The starting design was a 65-residue minibinder that laid its first helix across a largely hydrophobic face of its target and paired its first strand with a target strand. That target was the IS66 family insertion sequence element accessory protein TnpB, from Erysipelotrichaceae.

Target sequence: MKLVRDDVRLYLITGTVDMRMGIDGYIAVVQNRLHMNVFDNSIFLFCNKDHSKLKMLYWDSTGFWLFYKRLEKGNHFKWIRDEENHSAVISEEQYGWLMQGLKIDQKRSIEAVSKKYA

Starting design: MPEPARLLLVLLAKFMVDIEGEGGLRGRFTLIFSARASEASRAEIRRVLAYVRDEHGVEIEEEED

Predicted starting complex, target first:
Amino acid sequence: MKLVRDDVRLYLITGTVDMRMGIDGYIAVVQNRLHMNVFDNSIFLFCNKDHSKLKMLYWDSTGFWLFYKRLEKGNHFKWIRDEENHSAVISEEQYGWLMQGLKIDQKRSIEAVSKKYA
Amino acid sequence: MPEPARLLLVLLAKFMVDIEGEGGLRGRFTLIFSARASEASRAEIRRVLAYVRDEHGVEIEEEED
């Protein structure tokens, strides 16, 4: 299987979001709260308050998909807590670190994304 | 295979490889899809999820939004 969409961006939403919402709720967060383009070949990553739950919102040109991962008890993501920046673009390598429970050490990347969308 | 289902398979493969092959955080995956997804799209997604389960041993639950 060839990776067709190498240009898909990963946007990490740096705050916490209510995980009880459906797809339309996350669309509204992206569009209305963050003022971002939900259709722009991107995956938006959301985390709950205790960092045990991850949701990923994706538009595939025909519809929206929501990927949900719930960690086993006692585990948590090391989510970015930058309250000044609402989102950060992360690489596939940083995504891998996040999934291993490691910190994402990219302060400069976070600042650049904040300027773009502030 | 339609383009959206193929891209979904690629994305799921990345998630699984990062989790299972690299000592990633263990958890449960659920794919949540729109209630308006076509029957053909749903059938294709179910085949992809079954393939992933059989090839990588990772269960991905389905849920309609």
């Amino acid at each position: 299987m060839k990776l067709v969409r190498d240009d898909v961006r990963l946007y990490l939403i740096t705050g916490t979001v209510d995980m009880r919402m459906g797809i339309d709720g996350y669309i509204a967060v992206v569009q209305n709260r963050l003022h971002m383009n939900v259709f722009d070949n991107s995956i938006f990553l959301f985390c709950n308050k205790d960092h045990s739950k991850l949701k990923m919102l994706y538009w595939d040109s025909t519809g929206f998909w929501l990927f949900y991962k719930r960690l086993e008890k006692g585990n948590h993501f090391k989510w970015i807590r930058d309250e000044e920046n609402h989102s950060a673009v992360i690489s596939e390598e940083q995504y891998g670190w996040l999934m291993q429970g490691l910190k994402i050490d990219q302060k400069r990347s976070i600042e650049a994304v904040s300027k773009k969308y502030a | 295979m339609p383009e959206p289902a193929r891209l979904l398979l690629v994305l799921l493969a990345k998630f699984m490889v990062d989790i299972e092959g690299e000592g990633g955080l263990r958890g449960r995956f659920t794919l949540i899809f729109s209630a308006r997804a076509s029957e053909a799209s749903r059938a294709e997604i179910r085949r992809v999820l079954a393939y992933v389960r059989d090839e990588h041993g990772v269960e991905i639950e389905e849920e309609e939004d």

Binder Arg28, Thr30 and Ile32 formed backbone hydrogen bonds with target Arg70, Tyr68 and Leu66. The loop before this strand reached toward target Met99, and the binder's C-terminus rested by target Ile23. Every structure and effect described here was predicted, and none was measured. Below, residues belong to the binder unless marked as the target's, and each candidate is compared with the working design, the best found up to that point.

The first candidate carried Arg28→Tyr, at the strand position paired with target Arg70. Predicted affinity stayed about the same. Tyrosine kept the backbone bond and added side-chain contact with that arginine, but the extra contact brought no evident benefit, and Arg28 remained.

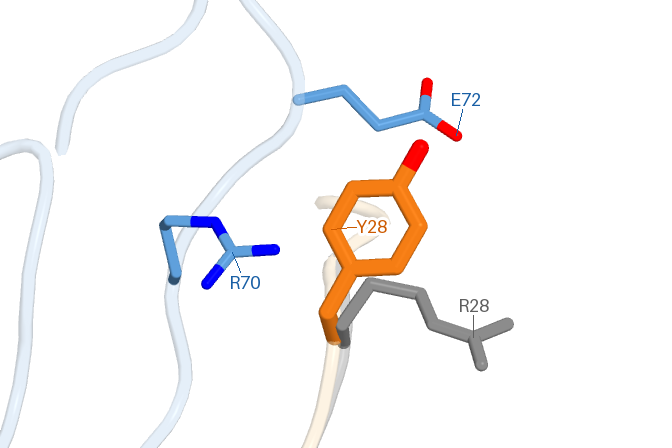
Arg28→Tyr beside target Arg70 and Glu72, with the old side chain in gray, the new one in orange and target residues in blue. Each close-up shows one of several predicted models, with close polar atoms joined by dashes; the text counts only contacts that most of the models share.

Next came Arg26→Pro together with Phe29→Trp. Arg26, in the loop, had touched target Glu72, while Phe29, in the strand, had leaned on target Lys69. Predicted affinity increased, and both replacements entered the working design. Proline preserved a backbone bond to target Glu72 and also reached target Asn75, while tryptophan spread across target Met56, Phe67, Tyr68, Lys69 and Met99. The larger ring may have filled space and the proline may have stiffened the loop, but their contributions could not be separated.

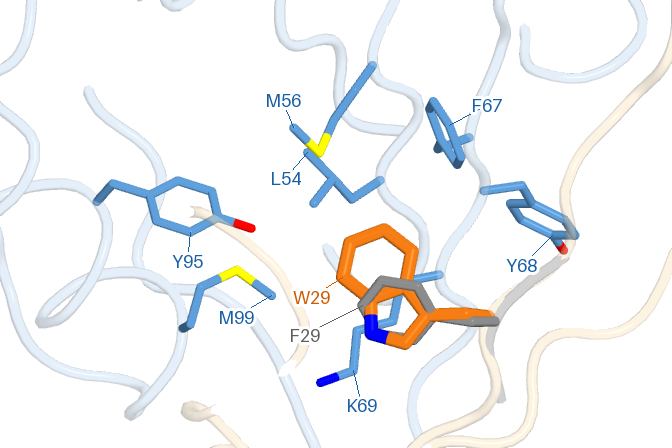
Phe29→Trp among target Leu54, Met56, Phe67, Tyr68, Lys69, Tyr95 and Met99.

Leu25→Ser changed a loop residue that nestled against target Leu71, Phe77, Gln100 and Gly101, with backbone bonds to target Lys69 and Met99. Predicted affinity decreased sharply, and the binder could no longer be placed reliably. A small polar side chain probably could not stand in for leucine as the loop's hydrophobic anchor.

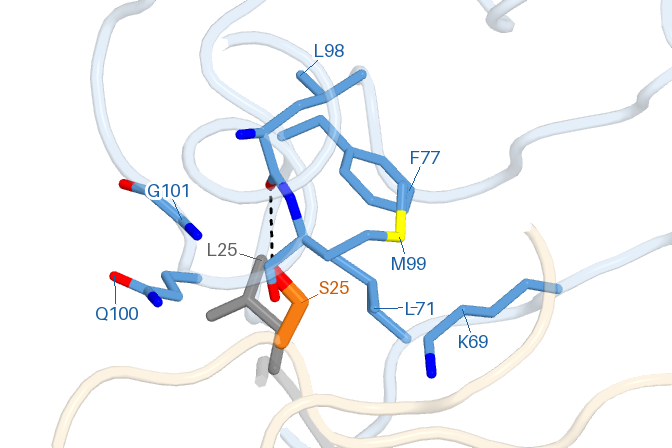
Leu25→Ser with nearby target residues, including Leu71, Phe77 and Met99.

In the first helix, Phe15→His altered a ring that contacted target Val8, Leu10, Ile43 and Tyr95. There was little change in predicted affinity, and phenylalanine stayed. Histidine lay against target Leu3 and Tyr95, and neighbouring helix contacts rearranged, perhaps compensating for the smaller, more polar ring.

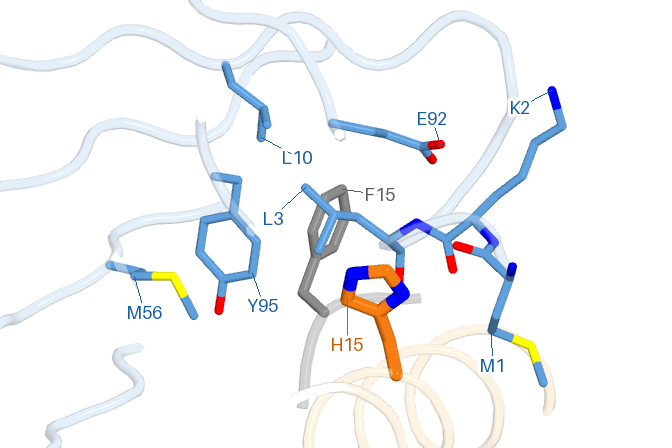
Phe15→His near target Leu3, Leu10, Met56, Glu92 and Tyr95.

Arg28→Glu reversed a positive charge that sat close to the equally positive target Arg70. Predicted affinity held about level, so the replacement was not kept. Glutamate did form a salt bridge with that arginine. As with tyrosine, the backbone bond survived, suggesting that strand pairing mattered more here than the side chain.

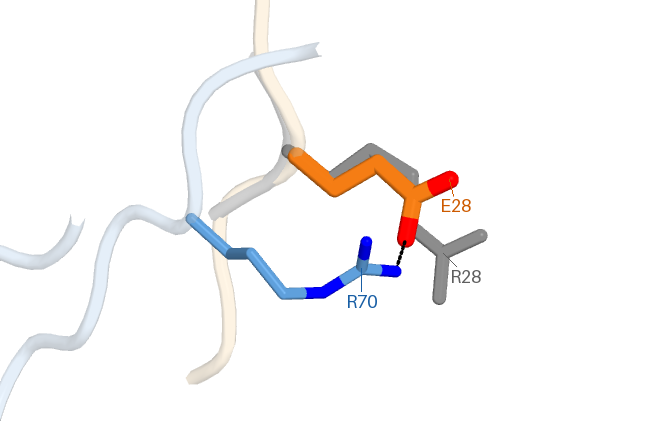
Arg28→Glu next to target Arg70.

Another candidate combined Trp29→His with Asp65→Leu. Trp29 had covered the patch around target Met56 and Met99, while the terminal Asp65 had touched target Gly22 and Ile23 and hydrogen-bonded to the latter's backbone. Predicted affinity decreased. The pose shifted, with histidine reaching only target Phe67 and Lys69, and leucine only target Ile23, without the hydrogen bond. Either loss could have been responsible.

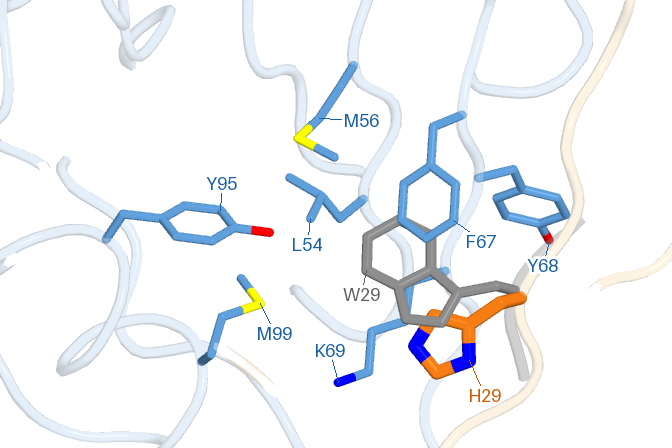
Trp29→His amid target residues including Met56, Phe67, Lys69 and Met99.

Asp65→Lys then changed only the terminal residue beside target Gly22 and Ile23. The result was a decrease in predicted affinity. Lysine found no stable contact. Aspartate's side chain can accept a hydrogen bond from a backbone amide, which neither lysine's nor leucine's can, and that may be why it suited this spot.

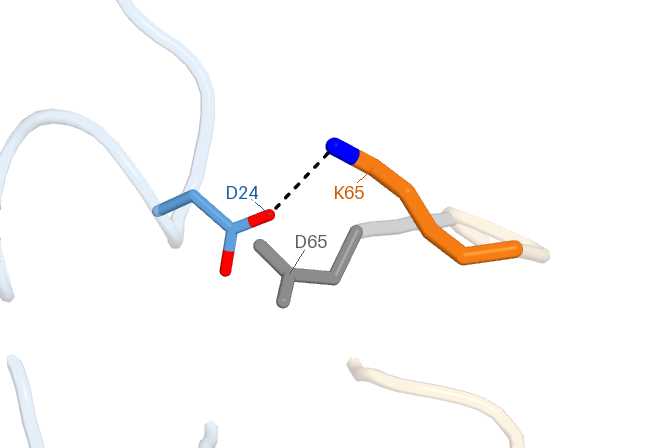
Asp65→Lys near target Asp24, with the old binder superimposed on the new pose.

Leu7→Arg put a charge early in the first helix, where leucine had touched target Val4 and Asp60. Predicted affinity increased, and arginine was carried forward. It only grazed target Tyr58, although Lys14 gained contact with target Glu92. Those contacts explained little, but a positive side chain plausibly suited the neighbourhood of acidic target Asp6 and Asp60.

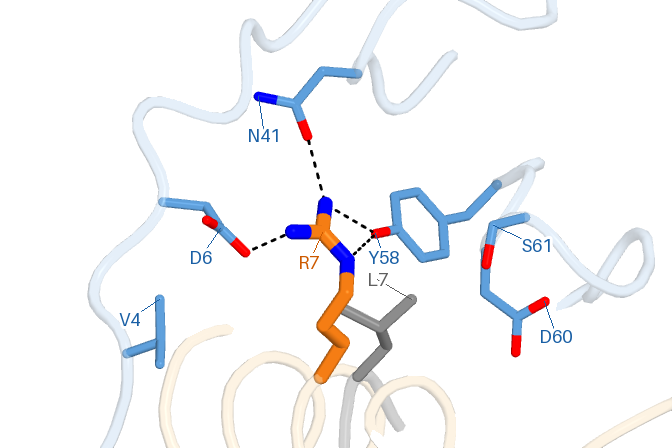
Leu7→Arg with target Val4, Asp6, Asn41, Tyr58, Asp60 and Ser61.

In the strand, Ile32→Thr replaced a side chain resting on target Leu66 and Tyr68. This candidate's predicted affinity decreased. Threonine kept the backbone bond to target Leu66 but lost both packing contacts. Both amino acids are beta-branched and suit strands, so the cost probably came from losing hydrophobic surface in this setting.

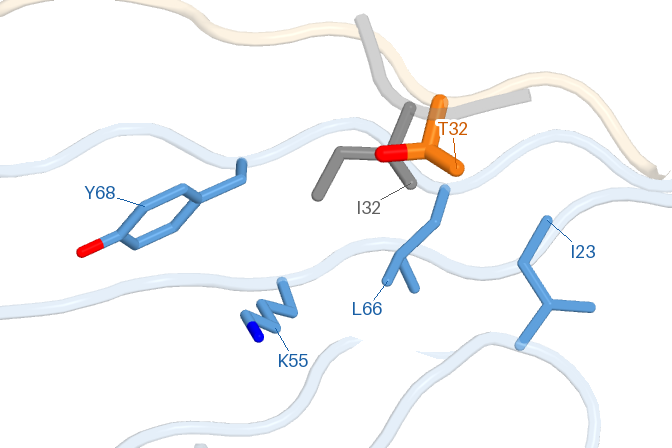
Ile32→Thr beside target Ile23, Lys55, Leu66 and Tyr68.

Glu22→Asn concerned a loop residue with no lasting contact with the target. An increase in predicted affinity brought it into the working design. Asn22 made a backbone hydrogen bond to target Gln100. Asparagine readily adopts turn conformations and may have helped the loop settle there.

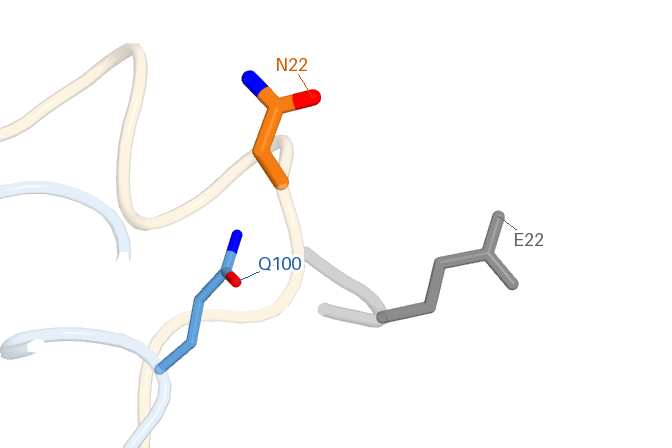
Glu22→Asn by target Gln100, with the old binder superimposed on the new pose.

Ile32→Thr was tried again on this updated design, where isoleucine still lay against target Leu66 and Tyr68. Predicted affinity decreased steeply. Threonine kept its backbone bond but now touched target Ile23 instead. Although some contacts appeared elsewhere, Leu31 lost target Trp65, and Asp65 lost its hydrogen bond, suggesting a disturbance that spread beyond the replaced residue.

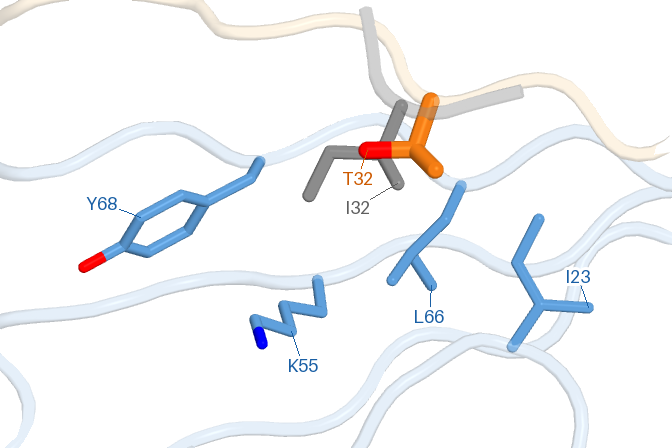
Ile32→Thr in the Asn22 design, with target Ile23, Lys55, Leu66 and Tyr68.

The following candidate grouped Ile32→Thr, Phe33→Leu and Glu63→Ala. Ile32 had the same contacts as before, its strand neighbour Phe33 only brushed target Ile23, and Glu63, near the C-terminus, had no regular partner on the target. Predicted affinity increased, and all three were kept. Thr32 made only its backbone bond, and Ala63 stayed out of contact. Leu33 and Leu11 now met target Trp65, while Ile45 left it. Because threonine alone had been costly in the same design, one or both accompanying replacements evidently offset it, possibly through repacking around that tryptophan.

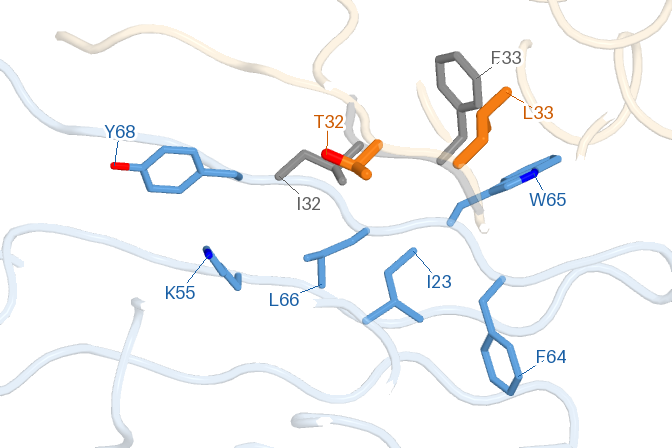
Ile32→Thr and Phe33→Leu with target Ile23, Lys55, Phe64, Trp65, Leu66 and Tyr68.

Arg7→Lys exchanged one positive residue for another. By now, Arg7 formed a salt bridge with target Asp60 and a hydrogen bond to target Ser61. Predicted affinity was essentially unchanged, and arginine stayed. Lysine lay along target Tyr58 and Trp65 instead, so a long, positive side chain seemed sufficient without those particular bonds.

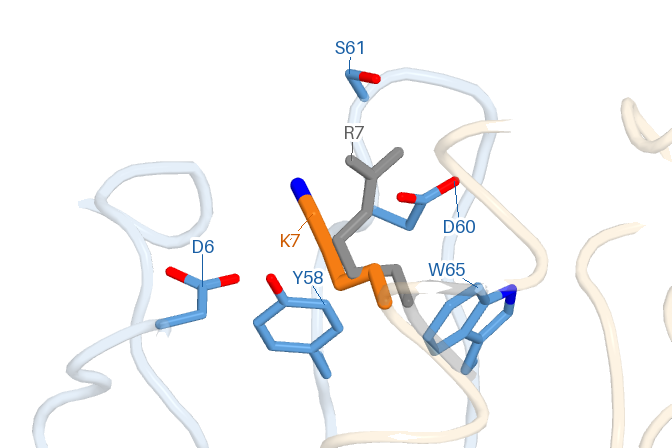
Arg7→Lys among target Asp6, Tyr58, Asp60, Ser61 and Trp65.

In the second helix, Asp54→Arg reversed a charge that had no consistent contact with the target. This left predicted affinity much as it was, and the replacement was dropped. Arginine found no partner either, as expected for a position away from the interface.

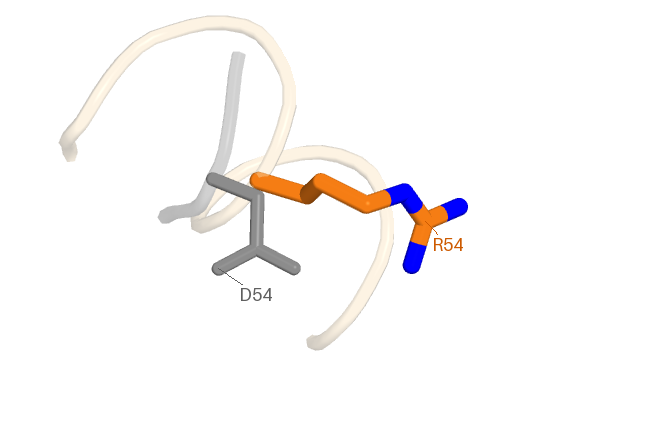
Asp54→Arg, with no target residue near enough to draw.

Leu12→Tyr enlarged a first-helix residue that pressed against target Phe67. A large decrease in predicted affinity followed. Tyrosine held no stable contact, and Lys14 lost its packing against target Glu92. The rigid, hydroxyl-bearing ring probably did not fit the space that leucine had occupied.

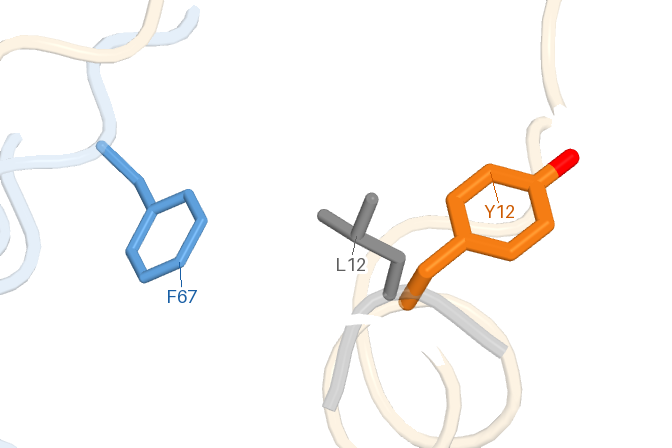
Leu12→Tyr beside target Phe67.

Farther along that helix, Ile19→Tyr replaced a residue touching target Tyr95 and Met99. Predicted affinity scarcely moved, and isoleucine was retained. Tyrosine kept both contacts and added target Gly96, while Asn22 lost its bond to target Gln100. The gain and the loss may have cancelled.

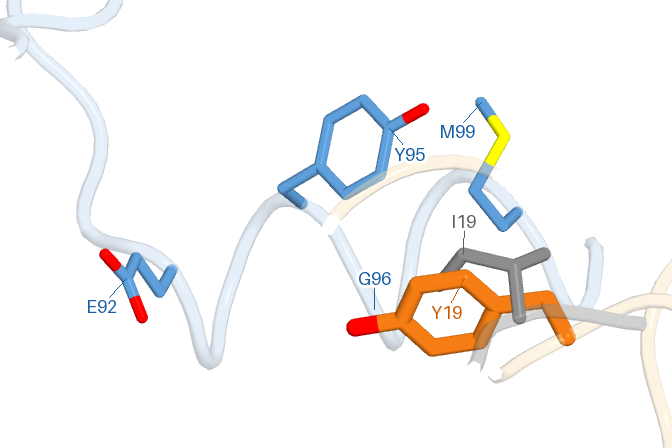
Ile19→Tyr with target Glu92, Tyr95, Gly96 and Met99.

Glu20→Arg and Gly27→Glu were made together. Glu20, in the first helix, had formed a salt bridge with target Lys69, and Gly27, at the start of the strand, had skimmed target Lys69 through Glu72. Predicted affinity decreased greatly, and no dependable pose emerged. Arginine may have repelled the target's lysine, or glutamate may have crowded a spot suited to glycine, but neither was tested alone.

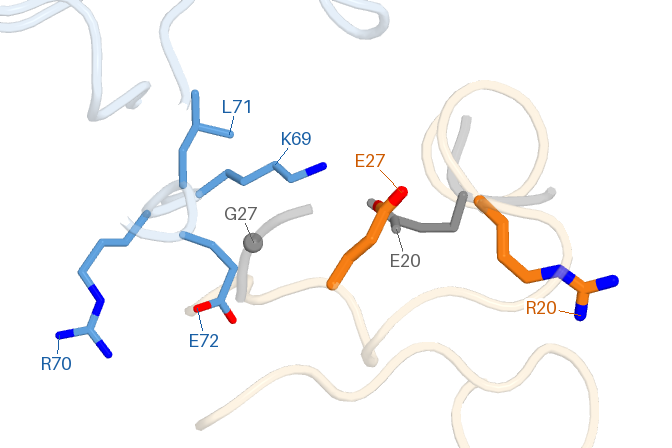
Gly27→Glu and Glu20→Arg by target Lys69, Arg70, Leu71 and Glu72, with the candidate superimposed on the earlier design's pose.

Pro4→Ser, Leu12→Gly and Phe15→Met all fell in the first helix. Pro4 had lightly touched target Asp60, Thr62 and Trp65, Leu12 had rested on target Phe67, and Phe15 had contacted target Val8, Leu10, Ile43, Glu92 and Tyr95. Together they decreased predicted affinity by a wide margin. Ser4 and Gly12 made no lasting contacts, Met15 reached only target Phe67, and Met16 lost its hold on that residue. Reduced hydrophobic packing and glycine's tendency to destabilize helices were plausible causes, though no single replacement could be blamed.

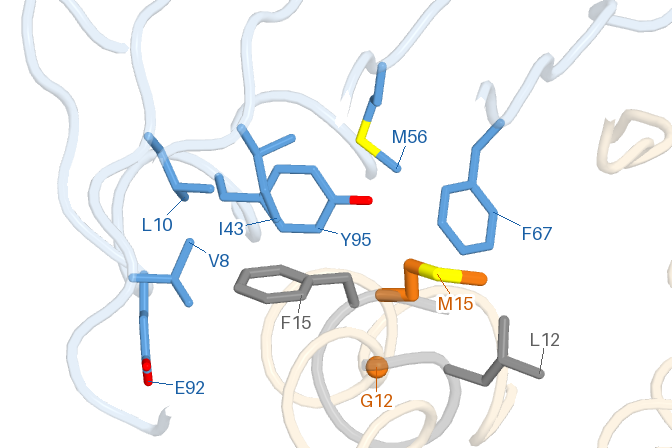
Phe15→Met and Leu12→Gly with target Val8, Leu10, Ile43, Met56, Phe67, Glu92 and Tyr95.

The best design overall carried Leu7→Arg, Glu22→Asn, Arg26→Pro, Phe29→Trp, Ile32→Thr, Phe33→Leu and Glu63→Ala. Its predicted affinity had increased greatly over the starting design, and its interface was modelled with confidence.

Final design: MPEPARRLLVLLAKFMVDIEGNGGLPGRWTLTLSARASEASRAEIRRVLAYVRDEHGVEIEEAED

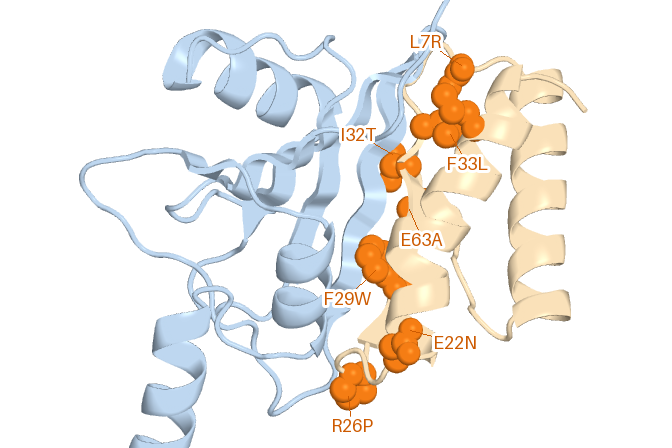
The whole final complex, with the target in pale blue, the binder in pale orange and side chains that differ from the start as orange spheres.

Against this target, the predictions favored a strand paired along target Leu66 to Arg70, supported by hydrophobic contacts from the helix and loop. The clearest preferences were for leucine at position 25, against target Leu71 and Phe77, and leucine at 12, against target Phe67. Around this core, they favored a long, positive side chain at 7, asparagine at 22 and aspartate at 65. Tryptophan at 29 with proline at 26 was favored as a pair, and leucine at 33, against target Trp65, as part of a set with Thr32 and Ala63. Histidine at 15, tyrosine at 19 and the replacements at 28 and 54 were tolerated without clear gain, so an added contact or salt bridge did not guarantee an increase in predicted affinity.

The predictions argued against a small polar residue at 25, a bulky ring at 12, lysine at 65, and threonine at 32 on its own. Less certainly, since these came in combinations, they also argued against shrinking Trp29, stripping bulk from the helix's hydrophobic face, and changing Glu20 and Gly27 beside target Lys69.